# Varying a minibinder against SWR1-complex protein 7

The target was SWR1-complex protein 7 from Saccharomycetaceae. Nothing was measured at the bench: every structure and every effect on binding is a model's prediction.

Target sequence: MEYKYNVTLLLLQVVLHRQQELAHQDKTLSQISLLREPVVDTAVLERFSAHRVVRLYAPELCGLRLEELQAVVREVFARGLAGSAEDTPVTLITLANHYYRLRVQELELQELPKLKELMESAAGLRT

Starting binder: SEFTEMNKEILFAIEFIFLKEPFPDSLIRPAADFVEEYANISKSPRVSEMFRKKAEKLRKKIQ

The predicted pose of the binder on its target:
Amino acid sequence: MEYKYNVTLLLLQVVLHRQQELAHQDKTLSQISLLREPVVDTAVLERFSAHRVVRLYAPELCGLRLEELQAVVREVFARGLAGSAEDTPVTLITLANHYYRLRVQELELQELPKLKELMESAAGLRT
Amino acid sequence: SEFTEMNKEILFAIEFIFLKEPFPDSLIRPAADFVEEYANISKSPRVSEMFRKKAEKLRKKIQ
């Protein structure tokens, strides 16, 4: 199941930040391994589920159990970098960059034009 | 009123998309320009000042 790009980007950012914390707390952990096979724990679940973006764009995800969130992250990794070069490694960083670029495209092609149109329409009604 | 509902939708986009989400200066700048233009044509000084402040907030993200 595919979620909106900003929701997926948020999830990847929360997971990435958590890996940085874990690597800081335990210097024996491989940063490369964490980027390719991240730990998704209750801290990730709590931070993701409480976020305003989830409530606004994917309220069905506010009540996930941990194993369900872990499955969502596995799906995102399995889907990978569709449309990217084959030799680009799938990591938290490359996935986050991928969904960021997709969301920027949405902002440029949909959200910004919609804002302009709304303002022009509202201005016309005032007269 | 339809005008009031459109302004609510405009404010939602400004507050929850353009101010909250990370995106490049090349998209923030035209958003700020649109909001400033909307403020400039408002006949209500209170509404004009409100949207002008929103445009200033958007421009502060450009740096």

The starting design laid two helices and their connecting loop against a helical surface of the target. From the first helix, binder F3, M6, I10 and F18 lined the stretch from target E111 to R126, while binder F16 reached target R52 and L56. In the loop, binder E21 formed a salt bridge with target R103. From the second helix, binder F34, V35 and Y38 covered the area around target L112 and M119. Each round mutated the best design so far, called the incumbent.

Round 1. The mutation was I to T at position 17, in the first helix, where isoleucine grazed target Y57, R103, L107 and E111. The binder bearing it was predicted to engage the target far less tightly than the incumbent. It could not be placed reliably on the target. Threonine is more polar and less favorable in a helix, either of which may have mattered.

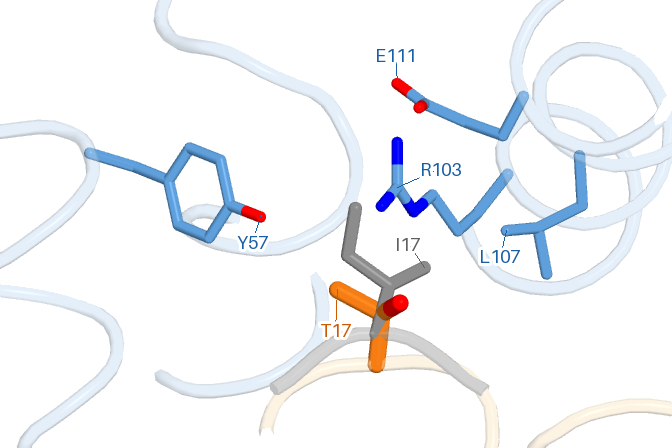
I to T at position 17, overlaid on the earlier pose, with the old side chain gray, the new one orange, and target Y57, R103, L107 and E111 blue. Each close-up shows one of several predicted models, with close polar atoms joined by dashes; some don't hold up in repeat predictions, and the text doesn't count them.

Round 2. E to A at position 21 replaced the loop glutamate that paired with target R103. The prediction flagged this variant as probably far looser than the incumbent. No dependable binding pose emerged, suggesting that the salt bridge helped anchor the loop.

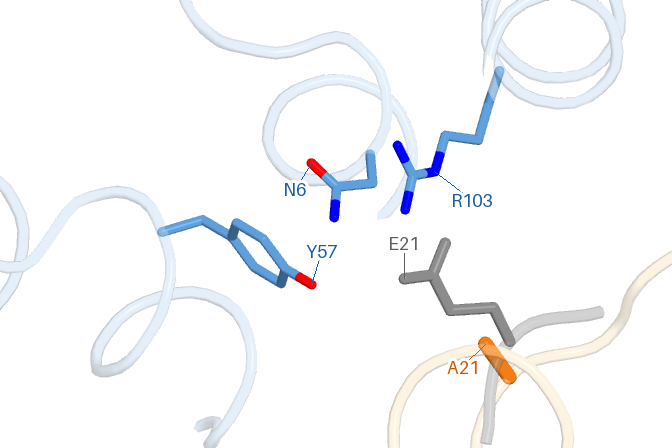
E to A at position 21, overlaid on the earlier pose beside target N6, Y57 and R103.

Round 3. F to V at position 18 changed a first-helix residue resting against target E111, L112 and L115. According to the prediction, the variant bound far worse than the incumbent. Its placement was uncertain, and valine was probably too short to cover the leucines that the ring had reached.

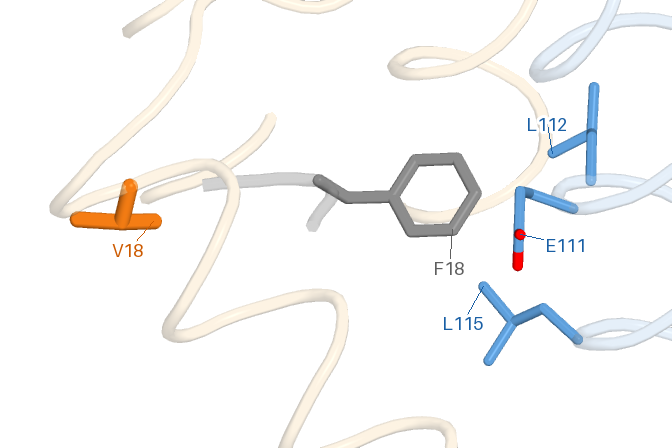
F to V at position 18, overlaid on the earlier pose beside target E111, L112 and L115.

Round 4. F to L at position 12 replaced a first-helix ring that brushed target L56. The binder bearing leucine was predicted to engage the target far less tightly than the incumbent. The model found no convincing way to dock it, a loss that the light original contact did not explain.

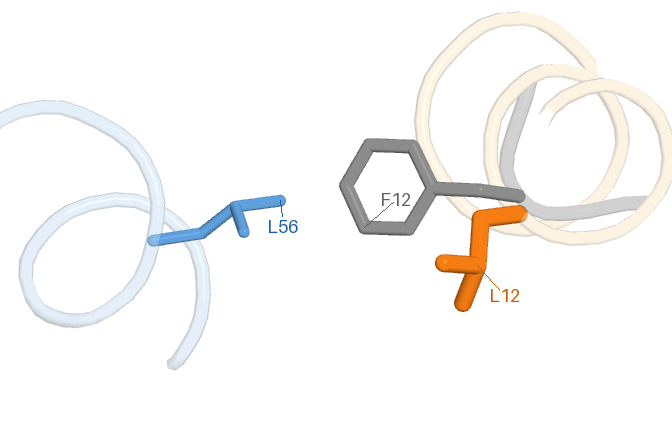
F to L at position 12, beside target L56.

Round 5. F to L at position 34 altered a second-helix residue lying against target L112 and K116. The prediction flagged it as probably tighter than the incumbent, and it was carried forward. Leucine kept both contacts, although binder Y38 lost touch with target A123. A smaller hydrophobic side chain may have fitted the same space more comfortably.

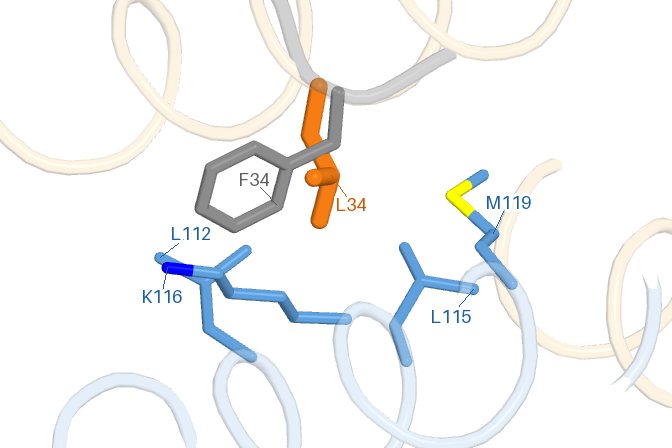
F to L at position 34, with target L112, L115, K116 and M119.

Round 6. Two first-helix mutations came together: F to I at position 3, which touched target A122 and R126, and F to Y at position 18, which touched target E111, L112 and L115. According to the prediction, the variant bound far worse than the incumbent. Binder I3 met target L125 and R126, binder Y18 hydrogen-bonded to the backbone of target E111 and L112, and binder P22 gained a backbone hydrogen bond to target Y100. Burying the hydroxyl may have cost more than its bonds repaid, but either mutation could have been responsible.

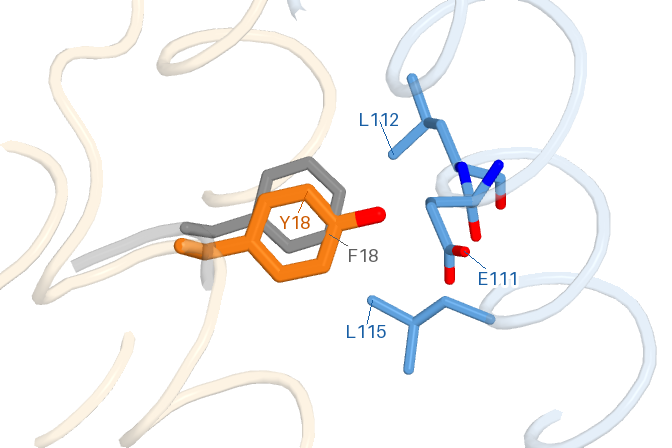
F to Y at position 18, with target E111, L112 and L115.

Round 7. F to V at position 23 changed a loop residue that leaned on target L107. The binder bearing valine was predicted to engage the target far more tightly than the incumbent, and took its place. Valine still touched target L107, and binder L27 now reached it too. Removing the bulky ring probably let the loop and second helix settle around that leucine.

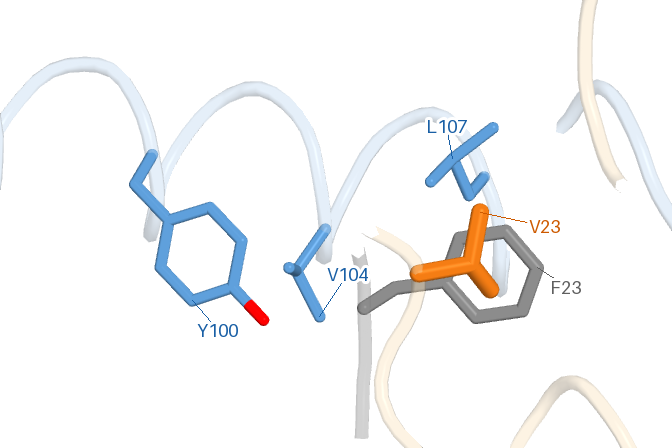
F to V at position 23, with target Y100, V104 and L107.

Round 8. Y to W at position 38 enlarged a second-helix ring covering target M119 and A122. The prediction flagged it as probably looser than the incumbent. Tryptophan kept both partners, and binder A13, L27 and L34 gained contacts. However, binder E2 and M6 let go of target L125, and M6 also left target S121. The larger ring may have levered the start of the first helix away.

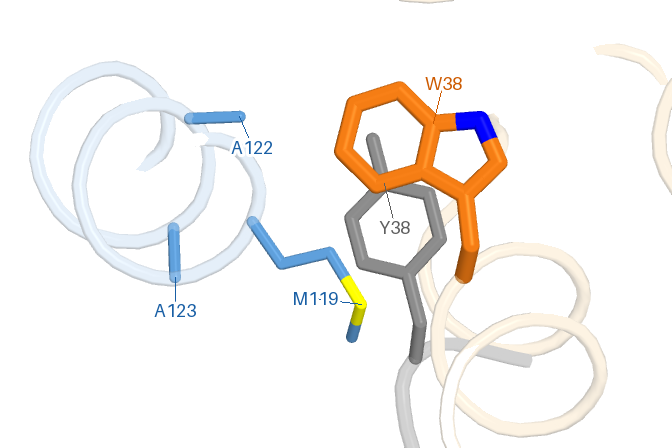
Y to W at position 38, with target M119, A122 and A123.

Round 9. F to L at position 12 was tried on the updated incumbent, where the ring lay against target L56 and Y57. According to the prediction, the variant bound far worse than the incumbent. As in round 4, it had no reliable pose. Branched leucine apparently could not stand in for a flat aromatic face here.

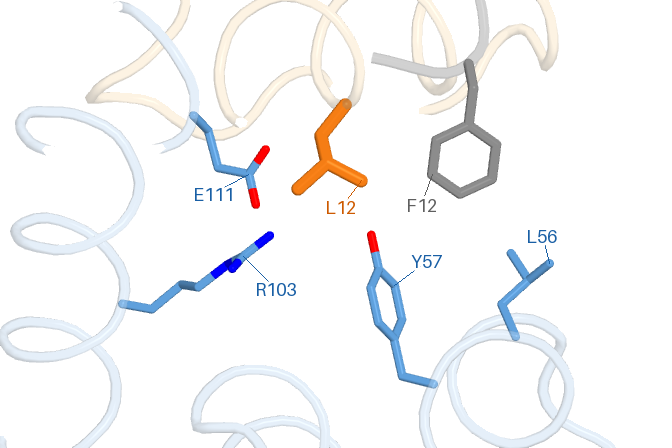
F to L at position 12, overlaid on the earlier pose beside target L56, Y57, R103 and E111.

Round 10. M to L at position 6 was paired with F to E at position 16, both in the first helix. The methionine had touched target S121, A122 and L125, and the phenylalanine target R52. The binder bearing both was predicted to engage the target more tightly than the incumbent, and both were kept. Binder L6 retained target S121 and A122, while binder E16 made a salt bridge and a backbone hydrogen bond with target R52 and touched target L56. Binder K20 also met that arginine, and binder F18 lost target L115. Charge pairing was a plausible source of the gain, though neither mutation was tested alone.

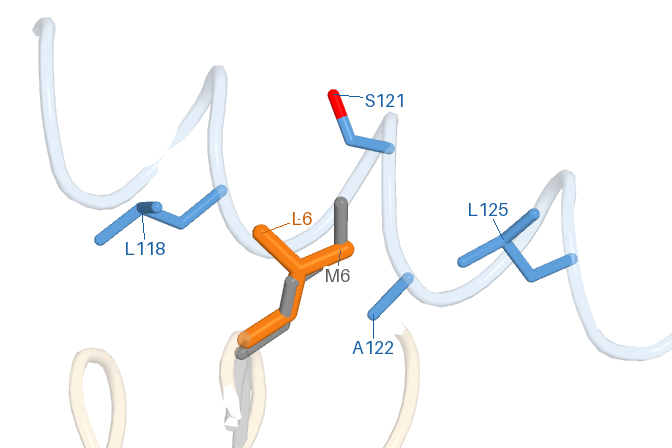
M to L at position 6, with target L118, S121, A122 and L125.

Round 11. K to Q at position 20 came with E to D at position 21, where the first helix entered the loop. The lysine had lain against the likewise positive target R52, and the glutamate had bonded to target N6 and R103. The prediction flagged the pair as probably far looser than the incumbent. Neither new residue held a consistent contact, and binder E16 lost its backbone hydrogen bond to target R52. In keeping with round 2, aspartate may have been too short to anchor the loop, although the glutamine could have contributed.

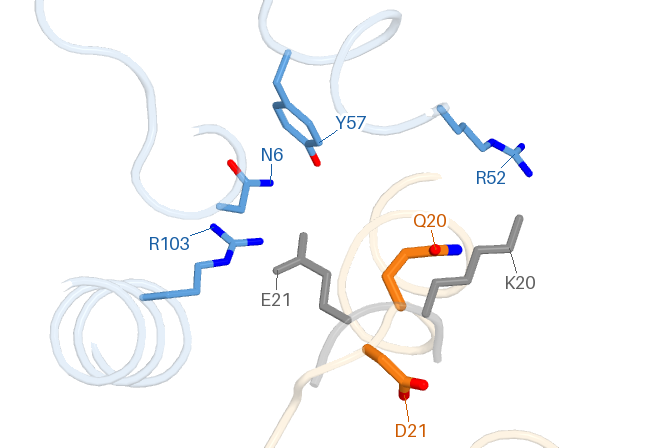
K to Q at position 20 and E to D at position 21, with target N6, R52, Y57 and R103.

Round 12. N to M at position 7, a first-helix site with no lasting target contact, accompanied P to N at position 30, a second-helix site against target L112. According to the prediction, the variant bound about as well as the incumbent, which stayed. Binder M7 skimmed target A122, and binder N30 still met target L112. Gains elsewhere, including a salt bridge from binder E9 to target K114, may have been offset by packing lost at binder P22 and L34.

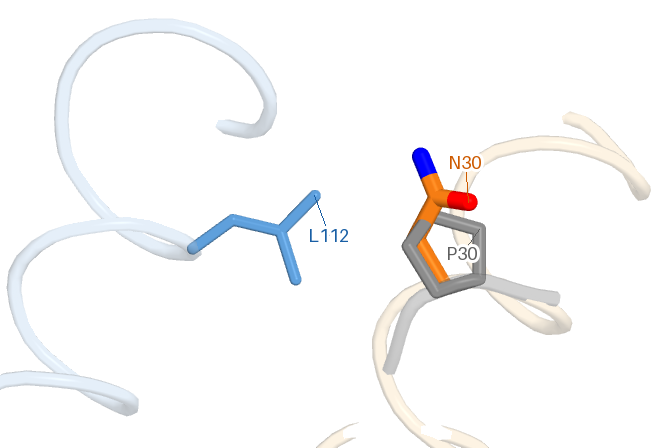
P to N at position 30, beside target L112.

Round 13. I to Y at position 10 changed a first-helix residue nestled among target L115, L118 and M119. The binder bearing tyrosine was predicted to engage the target less tightly than the incumbent. Tyrosine kept those partners and hydrogen-bonded to the backbone of target L115. Binder L6, A13 and L27 gained packing while F12, L34 and V35 lost some, suggesting that the ring pushed the helices into a poorer fit.

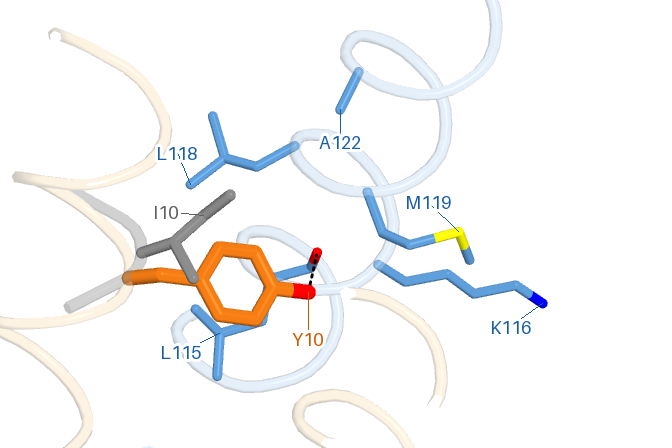
I to Y at position 10, with target L115, K116, L118, M119 and A122.

Round 14. N to E at position 7 put a charge where asparagine had no regular target partner. The prediction flagged it as probably indistinguishable from the incumbent, and it was not kept. Glutamate formed a salt bridge with target R126, but binder E2 and F3 lost their packing as binder L6, F18 and L34 gained some. Salt bridges near an interface's edge often add little because water competes for both charges, which may have applied here.

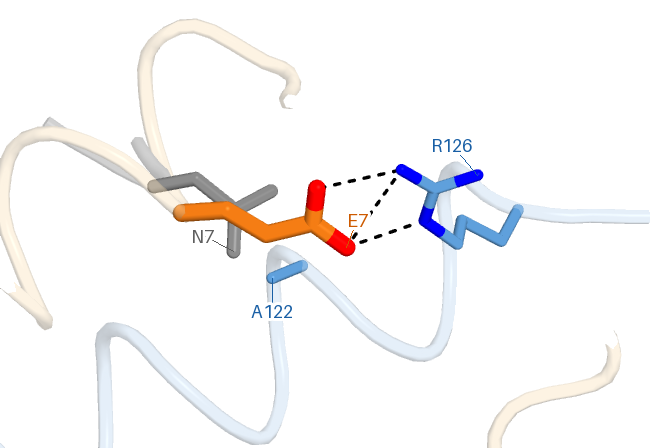
N to E at position 7, with target A122 and R126.

Round 15. A to S at position 13 added a hydroxyl to a first-helix residue just touching target L115. According to the prediction, the variant bound worse than the incumbent. Serine made the same faint contact and binder F18 regained target L115, but binder E16 lost its backbone hydrogen bond to target R52. Serine may have destabilized the helix or sat poorly beside the leucine.

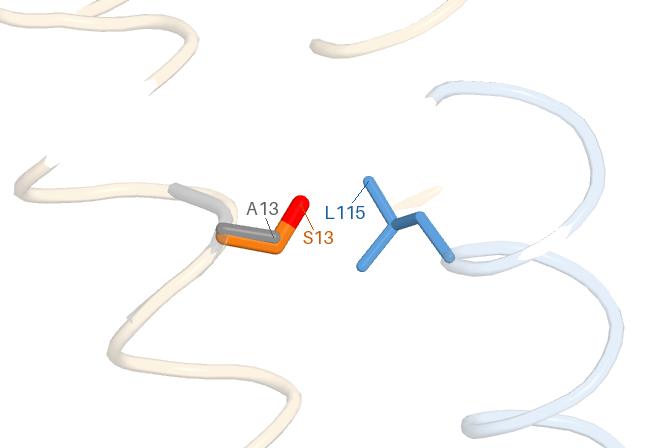
A to S at position 13, beside target L115.

Round 16. F to A at position 12 removed the ring resting on target L56 and Y57. The binder bearing alanine was predicted to engage the target less tightly than the incumbent. Alanine held no stable contact, although binder I17 settled against target Y57 and binder F18 against target L115. The penalty was milder than with leucine, so shape probably mattered as well as lost bulk.

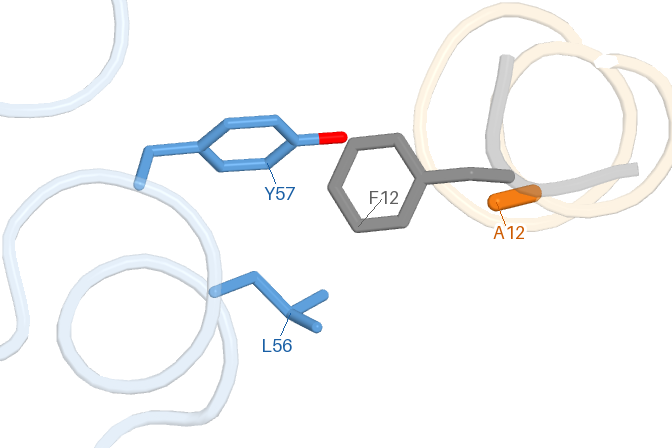
F to A at position 12, with target L56 and Y57.

Round 17. I to K at position 17 replaced the isoleucine lightly touching target Y57, R103, L107 and E111. The prediction flagged it as probably looser than the incumbent. Lysine formed a salt bridge with target E111, but binder F3 and F12 lost some packing and binder E16 its backbone hydrogen bond. Together with round 1, this suggested a site better suited to a nonpolar side chain.

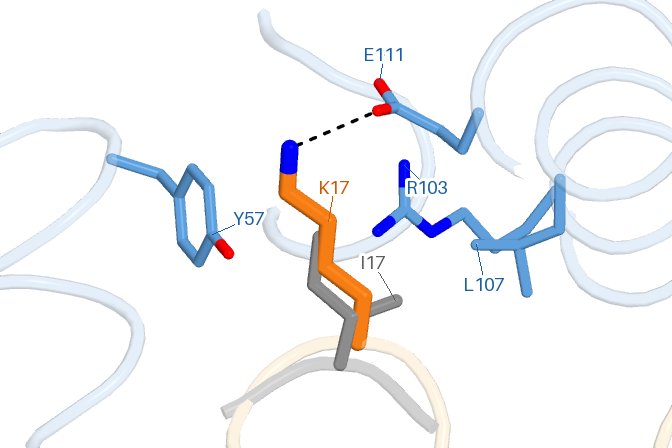
I to K at position 17, with target Y57, R103, L107 and E111.

Round 18. E to R at position 9 reversed the charge of a first-helix residue lying on target L118. According to the prediction, the variant bound much like the incumbent, which was retained. Arginine made the same contact, which probably depended on the side chain's hydrocarbon stem more than its charged tip.

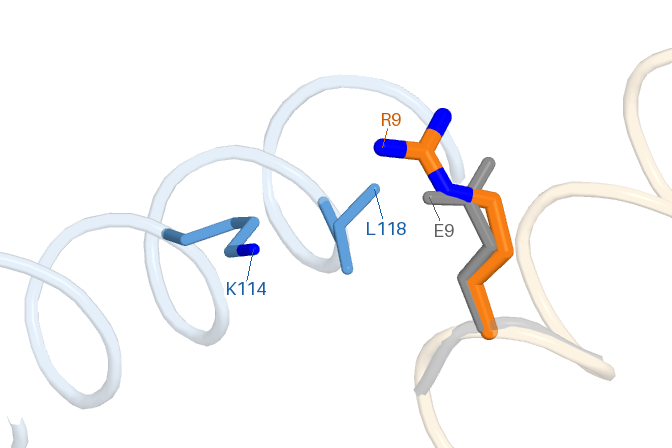
E to R at position 9, with target K114 and L118.

The best design overall was the incumbent from round 10, predicted to bind far better than the start, with a confidently modelled interface. It carried M to L at position 6, F to E at position 16, F to V at position 23 and F to L at position 34.

Final binder: SEFTELNKEILFAIEEIFLKEPVPDSLIRPAADLVEEYANISKSPRVSEMFRKKAEKLRKKIQ

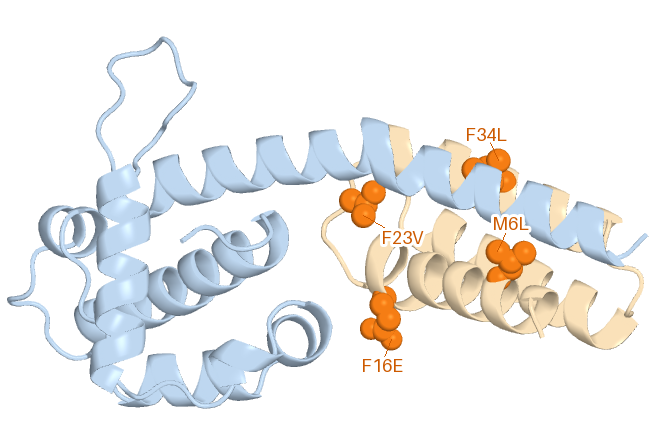
The final complex, with the target pale blue, the binder pale orange and the side chains that differ from the start as orange spheres.

Against this target, the predictions favored closely fitted hydrophobic side chains along the stretch from target L107 to L125. On the binder, that meant isoleucine at positions 10 and 17, alanine at 13, valine at 23 and leucine at 34. Rings were favored at particular binder sites: phenylalanine at 12 against target L56 and Y57, phenylalanine at 18 against target E111 and L112, and tyrosine over tryptophan at 38. They also favored glutamate at binder position 21 facing target R103, and glutamate at 16 facing target R52, the latter tested only alongside leucine at 6.

Binder positions 7, 9 and 30 tolerated the changes tried. The predictions argued against extra bulk at 10 and 38, polar replacements at 13 and 17, and shorter side chains at 12, 18 and 21. They gave no reward for a new hydrogen bond or salt bridge in itself, so each is best judged by what happens to the rest of the interface.